Scientist: An aspartate projects from a helix at this site, a negative charge among valines and histidines. The target is an antibiotic biosynthesis monooxygenase from Gordonia, and the binder is a nanobody.

Target: MAFYAWTQNVPITAEIYDEIDARIGTTPMPGLIVHLTIEHPDKSIGYLDVWESQEACDKAVDAVVHPAVHPVLAARGIHPPGEPPRMPTTVLDVRFGDGTTVRPT

Starting nanobody: QVQLQESGGGLVQPGGSLRLSCAASGFTFSGDWMNWVRQAPGEGREWVSSINPDGSLTYYADSVKGRFTIARDNVKNTLYLLMDSLKSDDTAVYYCAREVYKKGSPWFSIESWGQGTQVTVSS

Here is the predicted structure of the unmutated complex.
Amino acid sequence: MAFYAWTQNVPITAEIYDEIDARIGTTPMPGLIVHLTIEHPDKSIGYLDVWESQEACDKAVDAVVHPAVHPVLAARGIHPPGEPPRMPTTVLDVRFGDGTTVRPT
Amino acid sequence: QVQLQESGGGLVQPGGSLRLSCAASGFTFSGDWMNWVRQAPGEGREWVSSINPDGSLTYYADSVKGRFTIARDNVKNTLYLLMDSLKSDDTAVYYCAREVYKKGSPWFSIESWGQGTQVTVSS
């Protein structure tokens, strides 16, 4: 079963991400394999998300991520015209530094 | 056709109170987040407050926290803003705004705005 994975350029700053992250805290998101928040050399922010399934992603986003994102963006008047494009990617393997790997089954 | 109509603005002295209303039609009101946004003369729009579809979650800008209360009546399709302890800095046109939300996305957009209602706080 393929992972549900994408890259995405997002119209936020590292400071805004930190506020969103603080609101999420340690809340578990079942089915999330890895999330990376990346600052590019030009200071723009990108995400790489790898999920076990779209269903798991949709549930976690609706229950955890949207409620954390909404107040942070609303306070700053940030209203993107819609979700930034998710650029699909095929993740063949996730390897961690302790030798642990996660692969589609 | 989405329609949002604000009312309840007016002239009030500092320390006074007002209750704004927004009548909504043309969409499933109970299914969307709703917002109050204000615009003072010569300024950009400033977000004031938000409420989720069932009213269980509310959020406020720091400048109004503790003084303003957002509420909704999903039977009457009406959004409210109860404003207490009004200050001159609260003088603005207040807009009711509908947030379009998509399942599985943390991103949202404010798609529809009313024509606004004027709140003026002066002695």

Colleague: Every structure and outcome here is a computational prediction about the interface, with nothing measured. Numbering runs sequentially along each chain, without an antibody scheme. Substitutions are always in the binder, and each round is compared with the incumbent, the best design so far.

Scientist: Round one combines P106D, F108Y and S109T in the CDR3 loop. Pro106 rests on the target's Val61, Val65 and Val69, Phe108 on its His70, Leu73 and Ala74, and Ser109 on its Pro81. Should we expect improvement?

Colleague: No, expect a steep decline, with no reliable pose. Putting a charge against three valines is plausibly costly, though the substitutions aren't separated.

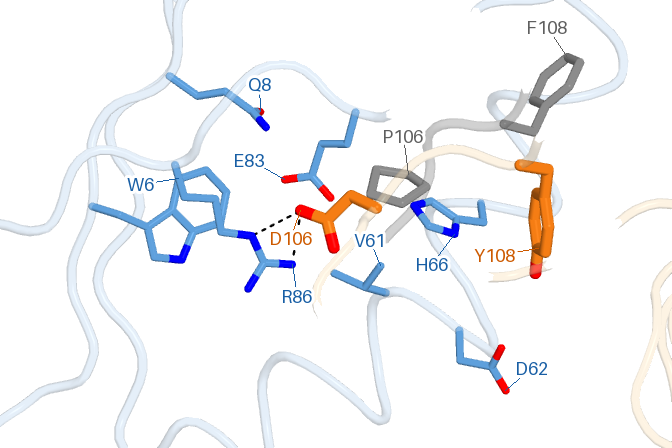
F108Y and P106D near target Val61, Asp62 and His66, with old side chains gray, new ones orange and target residues blue. Each close-up shows one of several predicted models, with close polar atoms joined by dashes; some don't hold up in repeat predictions, and the text doesn't count them.

Scientist: Verdict on F108Y alone, adding a hydroxyl to the ring beside target His70, Leu73 and Ala74?

Colleague: Predicted to be detrimental. The binder's placement becomes uncertain, so I can only infer that the longer, polar-tipped ring fits poorly there.

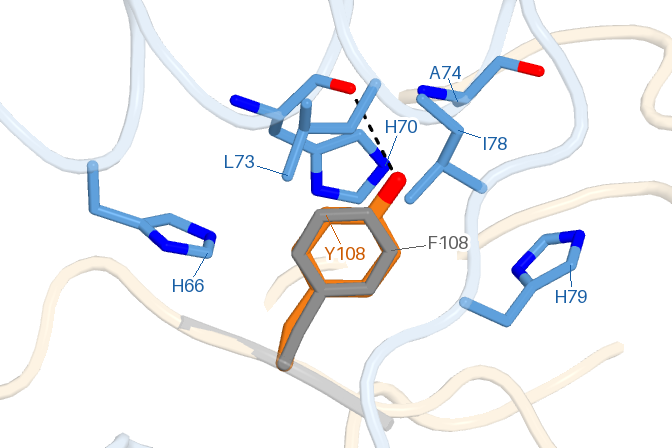
F108Y beside target His70, Leu73 and Ala74.

Scientist: Gly104 hydrogen-bonds through its backbone to target Asp62 and Arg86, while Trp107 lies against target Val10, Pro11, Ile12, Leu73, Glu83 and Pro84. Could G104Y with W107M cost some grip?

Colleague: Yes, the predicted grip loosens greatly, and no convincing pose emerges. Tyrosine may distort a turn that suits glycine, or methionine may cover too little of tryptophan's broad patch.

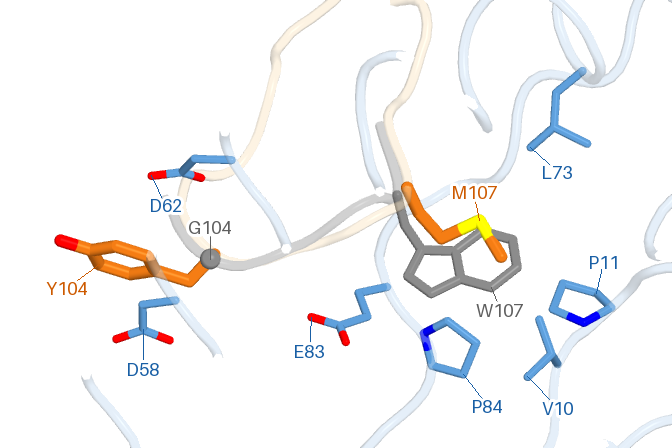
W107M and G104Y near target Val10, Pro11, Asp62 and Leu73.

Scientist: If we introduced W33N, F108Q and I110H, should the binder improve? Trp33, in CDR1, touches target His66 and His70, Phe108 shares that helical surface, and Ile110 meets target His79.

Colleague: No, expect a large decline and no dependable placement. Three hydrophobic side chains turn polar together, which probably sacrifices packing.

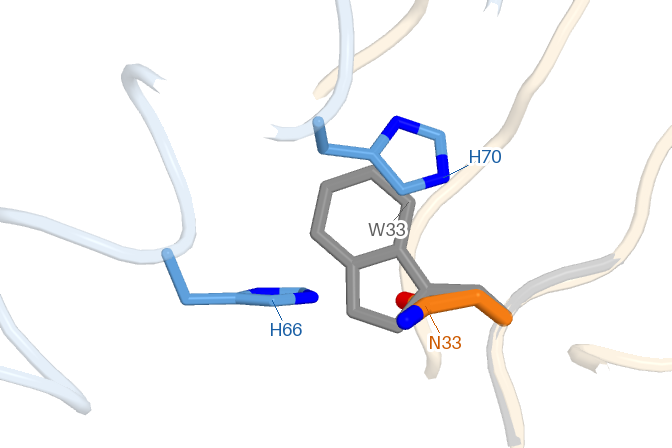
W33N laid onto the incumbent's pose beside target His66 and His70.

Scientist: Verdict on F108Y with S109A, changing the ring against target Leu73 and the serine against target Pro81?

Colleague: Detrimental in the prediction, with the pose unresolved. That resembles F108Y alone, so alanine apparently offers no rescue.

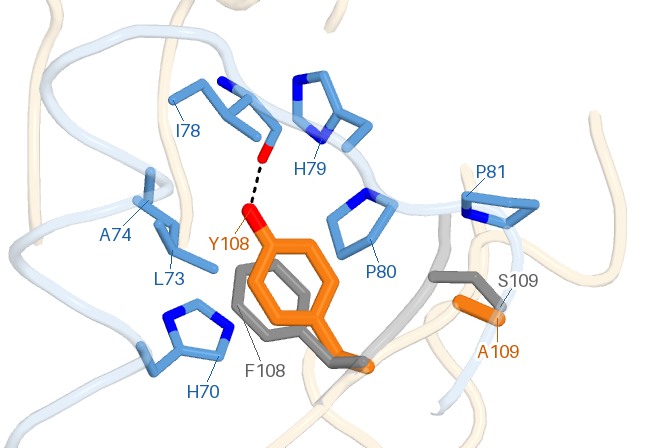
F108Y and S109A near target His70, Leu73 and Pro81.

Scientist: Ser105 hydrogen-bonds to target Glu83, and Phe108 still leans on the target's helix. Could S105N with F108G weaken the hold?

Colleague: Yes, the modelled hold weakens, and the new contacts are unclear. Asparagine may disturb the hydrogen bond, or glycine may make the loop too flexible. The starting design remains the incumbent.

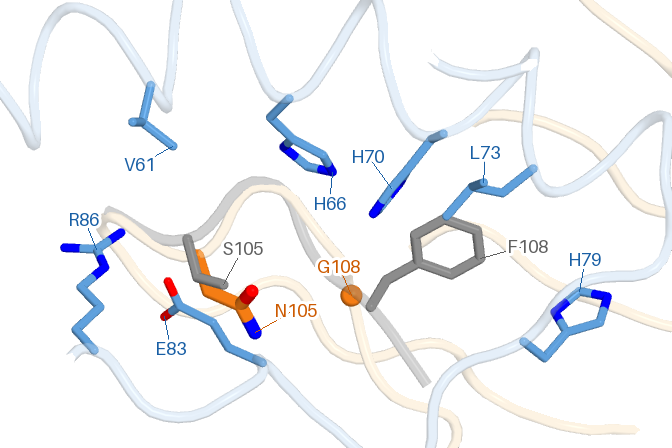
F108G and S105N near target His70, Leu73 and Glu83.

Scientist: Tyr101 hydrogen-bonds to target Asp62 and touches target His66. Should we expect a gain from Y101R with F108S, which removes the ring from target His70, Leu73 and Ala74?

Colleague: Yes, improvement is expected, and both substitutions carry forward. Arg101 forms a salt bridge with Asp62 and stays against His66. Ser108 only grazes target His66, His70 and Pro80, while binder Tyr59 gains a hydrogen bond to the backbone of target Pro67. Charge pairing is a plausible reason, but the smaller serine might also let the loop settle differently.

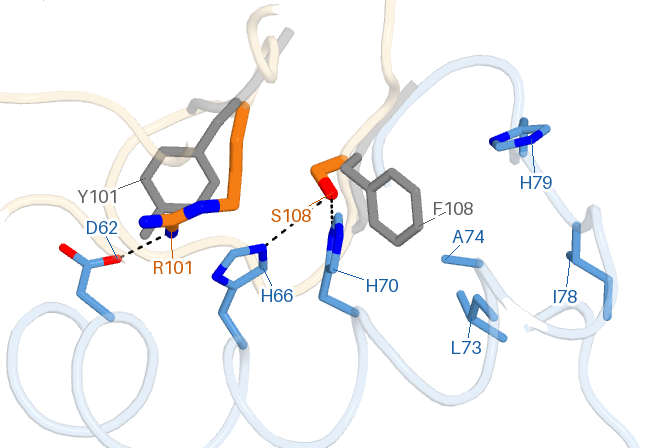
F108S and Y101R near target Asp62, His66 and His70.

Scientist: Verdict on R101Y, S105N and W107F? These alter the salt bridge to target Asp62, the hydrogen bond to target Glu83, and the packing around target Val10, Leu73 and Pro84.

Colleague: Predicted to be strongly detrimental, with no trustworthy pose. The lost charge, longer polar side chain and smaller ring could each contribute.

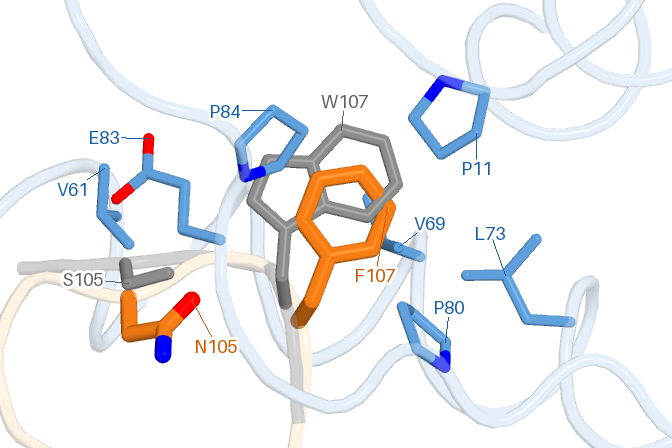
W107F and S105N near target Pro11, Leu73 and Glu83.

Scientist: Ser50, in CDR2, hydrogen-bonds to target His70, while Arg101 and the Gly104 backbone both engage target Asp62. Could S50T, R101N and G104W cost some grip?

Colleague: Yes, the computed grip loosens sharply, and the binder finds no clear position. Removing the charge and crowding the turn may undo both links to Asp62.

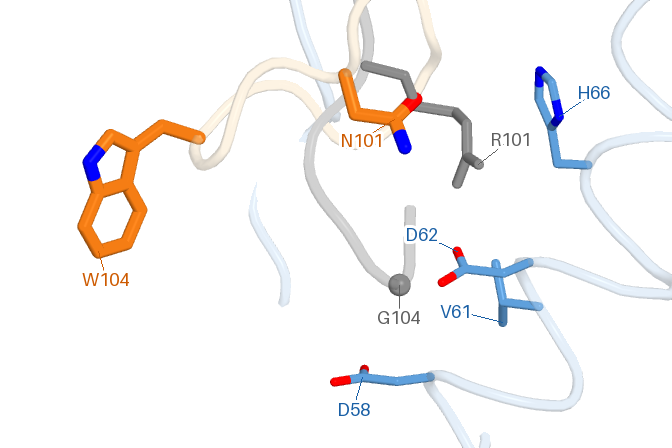
G104W and R101N laid onto the incumbent's pose near target Asp58, Asp62 and His66.

Scientist: Trp33 now touches target His66 and Pro67, and Lys103 rests against target Asp58. Would W33Y with K103G improve things?

Colleague: No, expect a severe decline, with the docking in doubt. Tyrosine may cover less of the helix, while glycine removes a positive side chain near an acidic one.

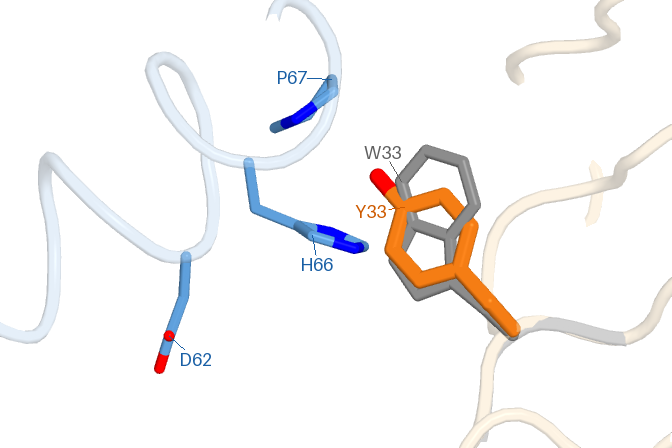
W33Y laid onto the incumbent's pose beside target Asp62, His66 and Pro67.

Scientist: Verdict on L57F, E99T and W107I? Leu57 touches target Pro67, Glu99 hydrogen-bonds to target His66 and His70, and Trp107 covers the patch around target Pro11 and Leu73.

Colleague: Heavily detrimental by prediction, without a credible pose. Threonine may fall short of the histidines, and isoleucine lacks tryptophan's wide, flat face.

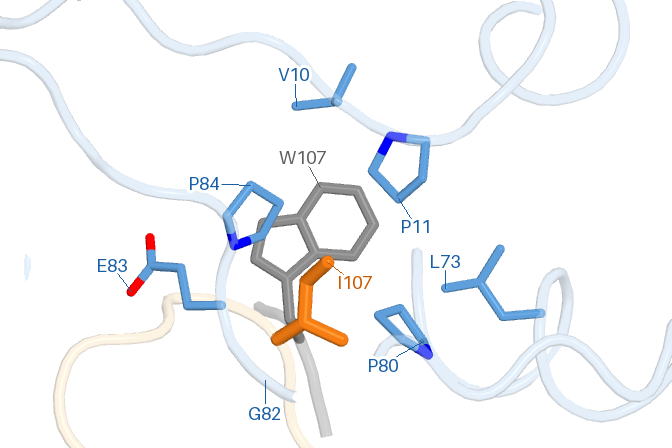
W107I laid onto the incumbent's pose near target Pro11, Leu73 and Pro84.

Scientist: Lys102 has no consistent contact with the target. Could K102R loosen the grip?

Colleague: No, the predicted grip tightens, and this becomes the incumbent. Arg102 has no stable partner at this stage either. Binder Arg101 gains a hydrogen bond to target His66 as binder Glu99 loses its own, but that exchange doesn't clearly explain the gain.

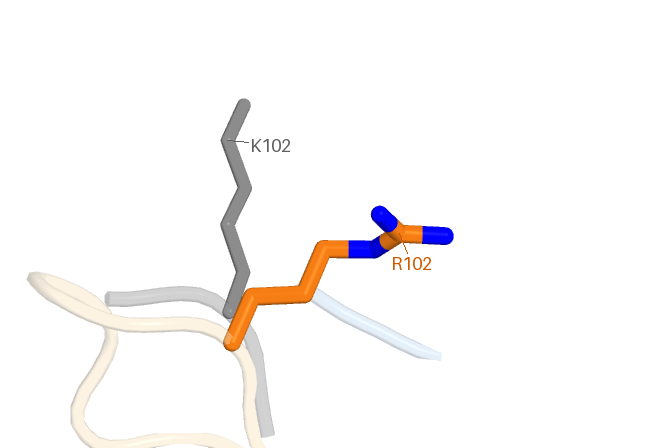
K102R, with no target residue close enough to be drawn.

Scientist: Should we expect improvement from W33F, N35Y and S109A? Trp33 now sits against target His70, Asn35 has no lasting target contact, and Ser109 just brushes target Pro80 and Pro81.

Colleague: No, expect a major decline and an uncertain pose. Shrinking one CDR1 side chain while enlarging another nearby may misshape the surface facing the helix.

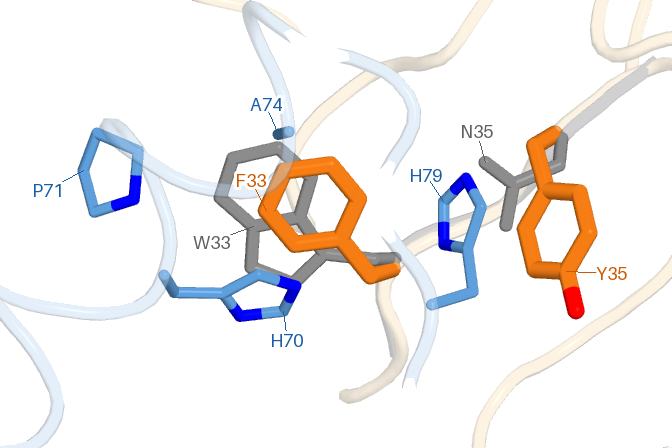
W33F and N35Y laid onto the incumbent's pose near target His70, Pro71 and Ala74.

Scientist: Verdict on L57T, S109I and E111D? Neither Leu57 nor Glu111 steadily touches the target in the incumbent, and Ser109 only skims those two prolines.

Colleague: Predicted to be beneficial, so all three are kept. Ile109 settles against target Gly82. Binder Trp47 gains packing with target Arg76, and binder Glu99 with target His79, although binder Trp107 leaves target Glu83. Isoleucine may fill the space beside a glycine, which has no side chain, but its contribution isn't isolated.

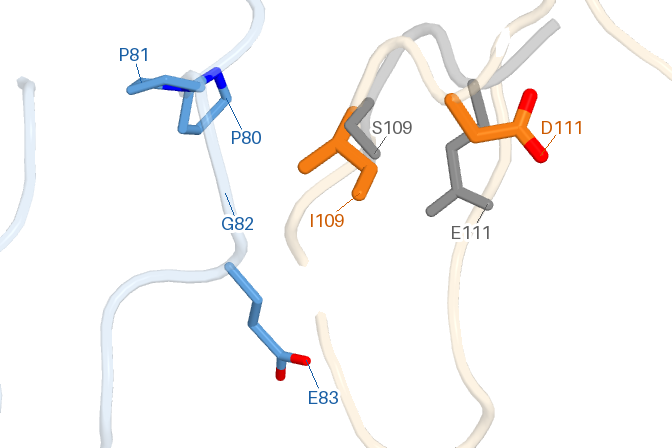
S109I and E111D near target Pro80, Pro81, Gly82 and Glu83.

Scientist: Glu99 now hydrogen-bonds to target His70 and His79, and Ser108 lightly touches both, plus target His66 and Pro80. Could E99D with S108P cost some grip?

Colleague: Yes, a much looser grip is expected, with no well-defined pose. Aspartate keeps the charge but may lack the reach, and proline may force an unsuitable backbone shape.

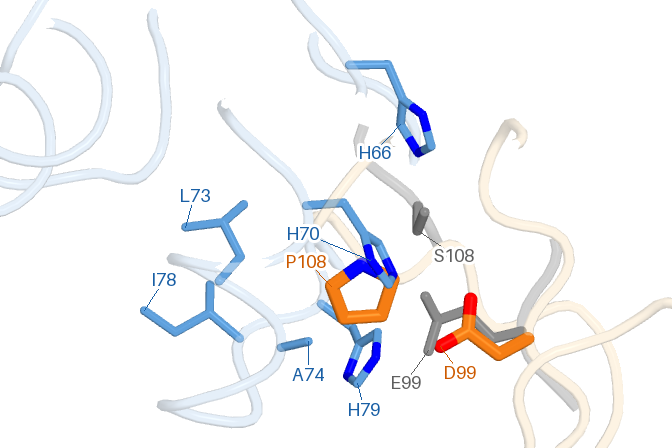
S108P and E99D laid onto the incumbent's pose near target His66, His70 and His79.

Scientist: Arg101 pairs with target Asp62 and hydrogen-bonds to target His66, and Ser105 hydrogen-bonds to target Glu83. If we introduced R101Y and S105N, should the binder improve?

Colleague: No, expect a large decline. Tyr101 still touches His66 but makes no hydrogen bond to it, and a hydrogen bond replaces the salt bridge to Asp62. Asn105 touches Glu83 without serine's hydrogen bond. Since the packing survives, the lost polar interactions probably matter, though I can't divide the blame.

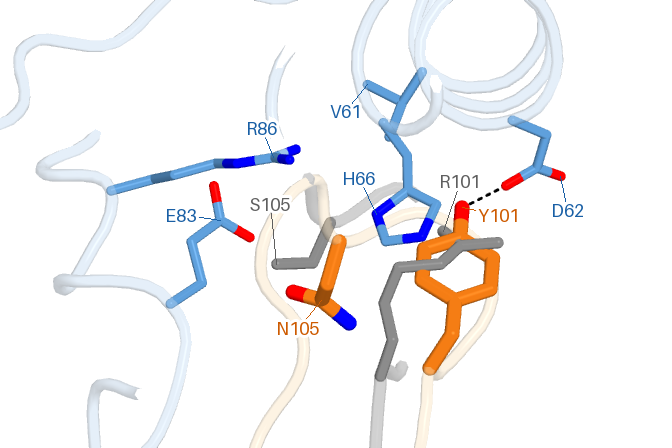
S105N and R101Y near target Asp62, His66 and Glu83.

Scientist: Which design comes out best overall?

Colleague: The incumbent from round fourteen, carrying L57T, Y101R, K102R, F108S, S109I and E111D. It is predicted to be far better than the start, with a confidently modelled interface.

Final nanobody: QVQLQESGGGLVQPGGSLRLSCAASGFTFSGDWMNWVRQAPGEGREWVSSINPDGSTTYYADSVKGRFTIARDNVKNTLYLLMDSLKSDDTAVYYCAREVRRKGSPWSIIDSWGQGTQVTVSS

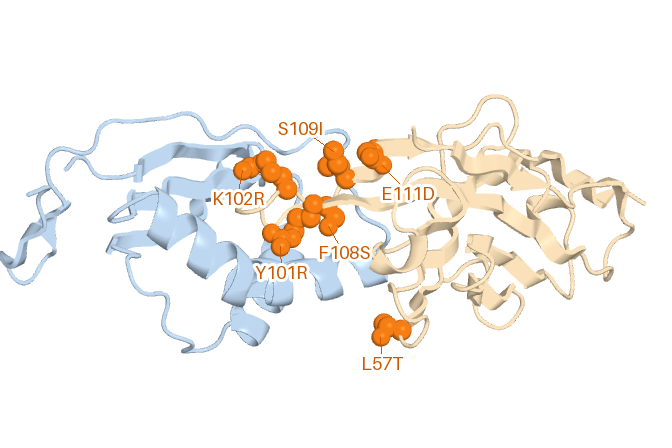
The final complex, with the target pale blue, the binder pale orange and side chains that differ from the start as orange spheres.

Scientist: So what does this target want from a binder?

Colleague: The predictions favor a CDR3 that offers positive charges and hydrogen bonds to the target's acidic residues. In the final model, binder Arg101 forms a salt bridge with target Asp62, and binder Arg102 now forms one with target Glu83, which also accepts a hydrogen bond from binder Ser105. The binder's Gly104 presents its backbone to target Asp62 and Arg86, and its long, acidic Glu99 reaches target His70 and His79.

They also favor hydrophobic cover: compact Pro106 on the target's valines, broad Trp107 across its Val10, Pro11, Ile12 and Leu73, and isoleucines at 109 and 110 against its Gly82 and His79. Outside CDR3, the binder's aromatic Trp33, Trp47 and Tyr59 line the target from His70 to Gly77. Binder position 108 can be a small serine, at least alongside Arg101.

Tyrosine at 108 is the clearest thing to avoid, since it fares worse on its own. Designs that put bulk at 104 or charge at 106, or that replace Trp33, Glu99, Arg101, Ser105 or Trp107, are also disfavored, though those warnings all come from combined substitutions.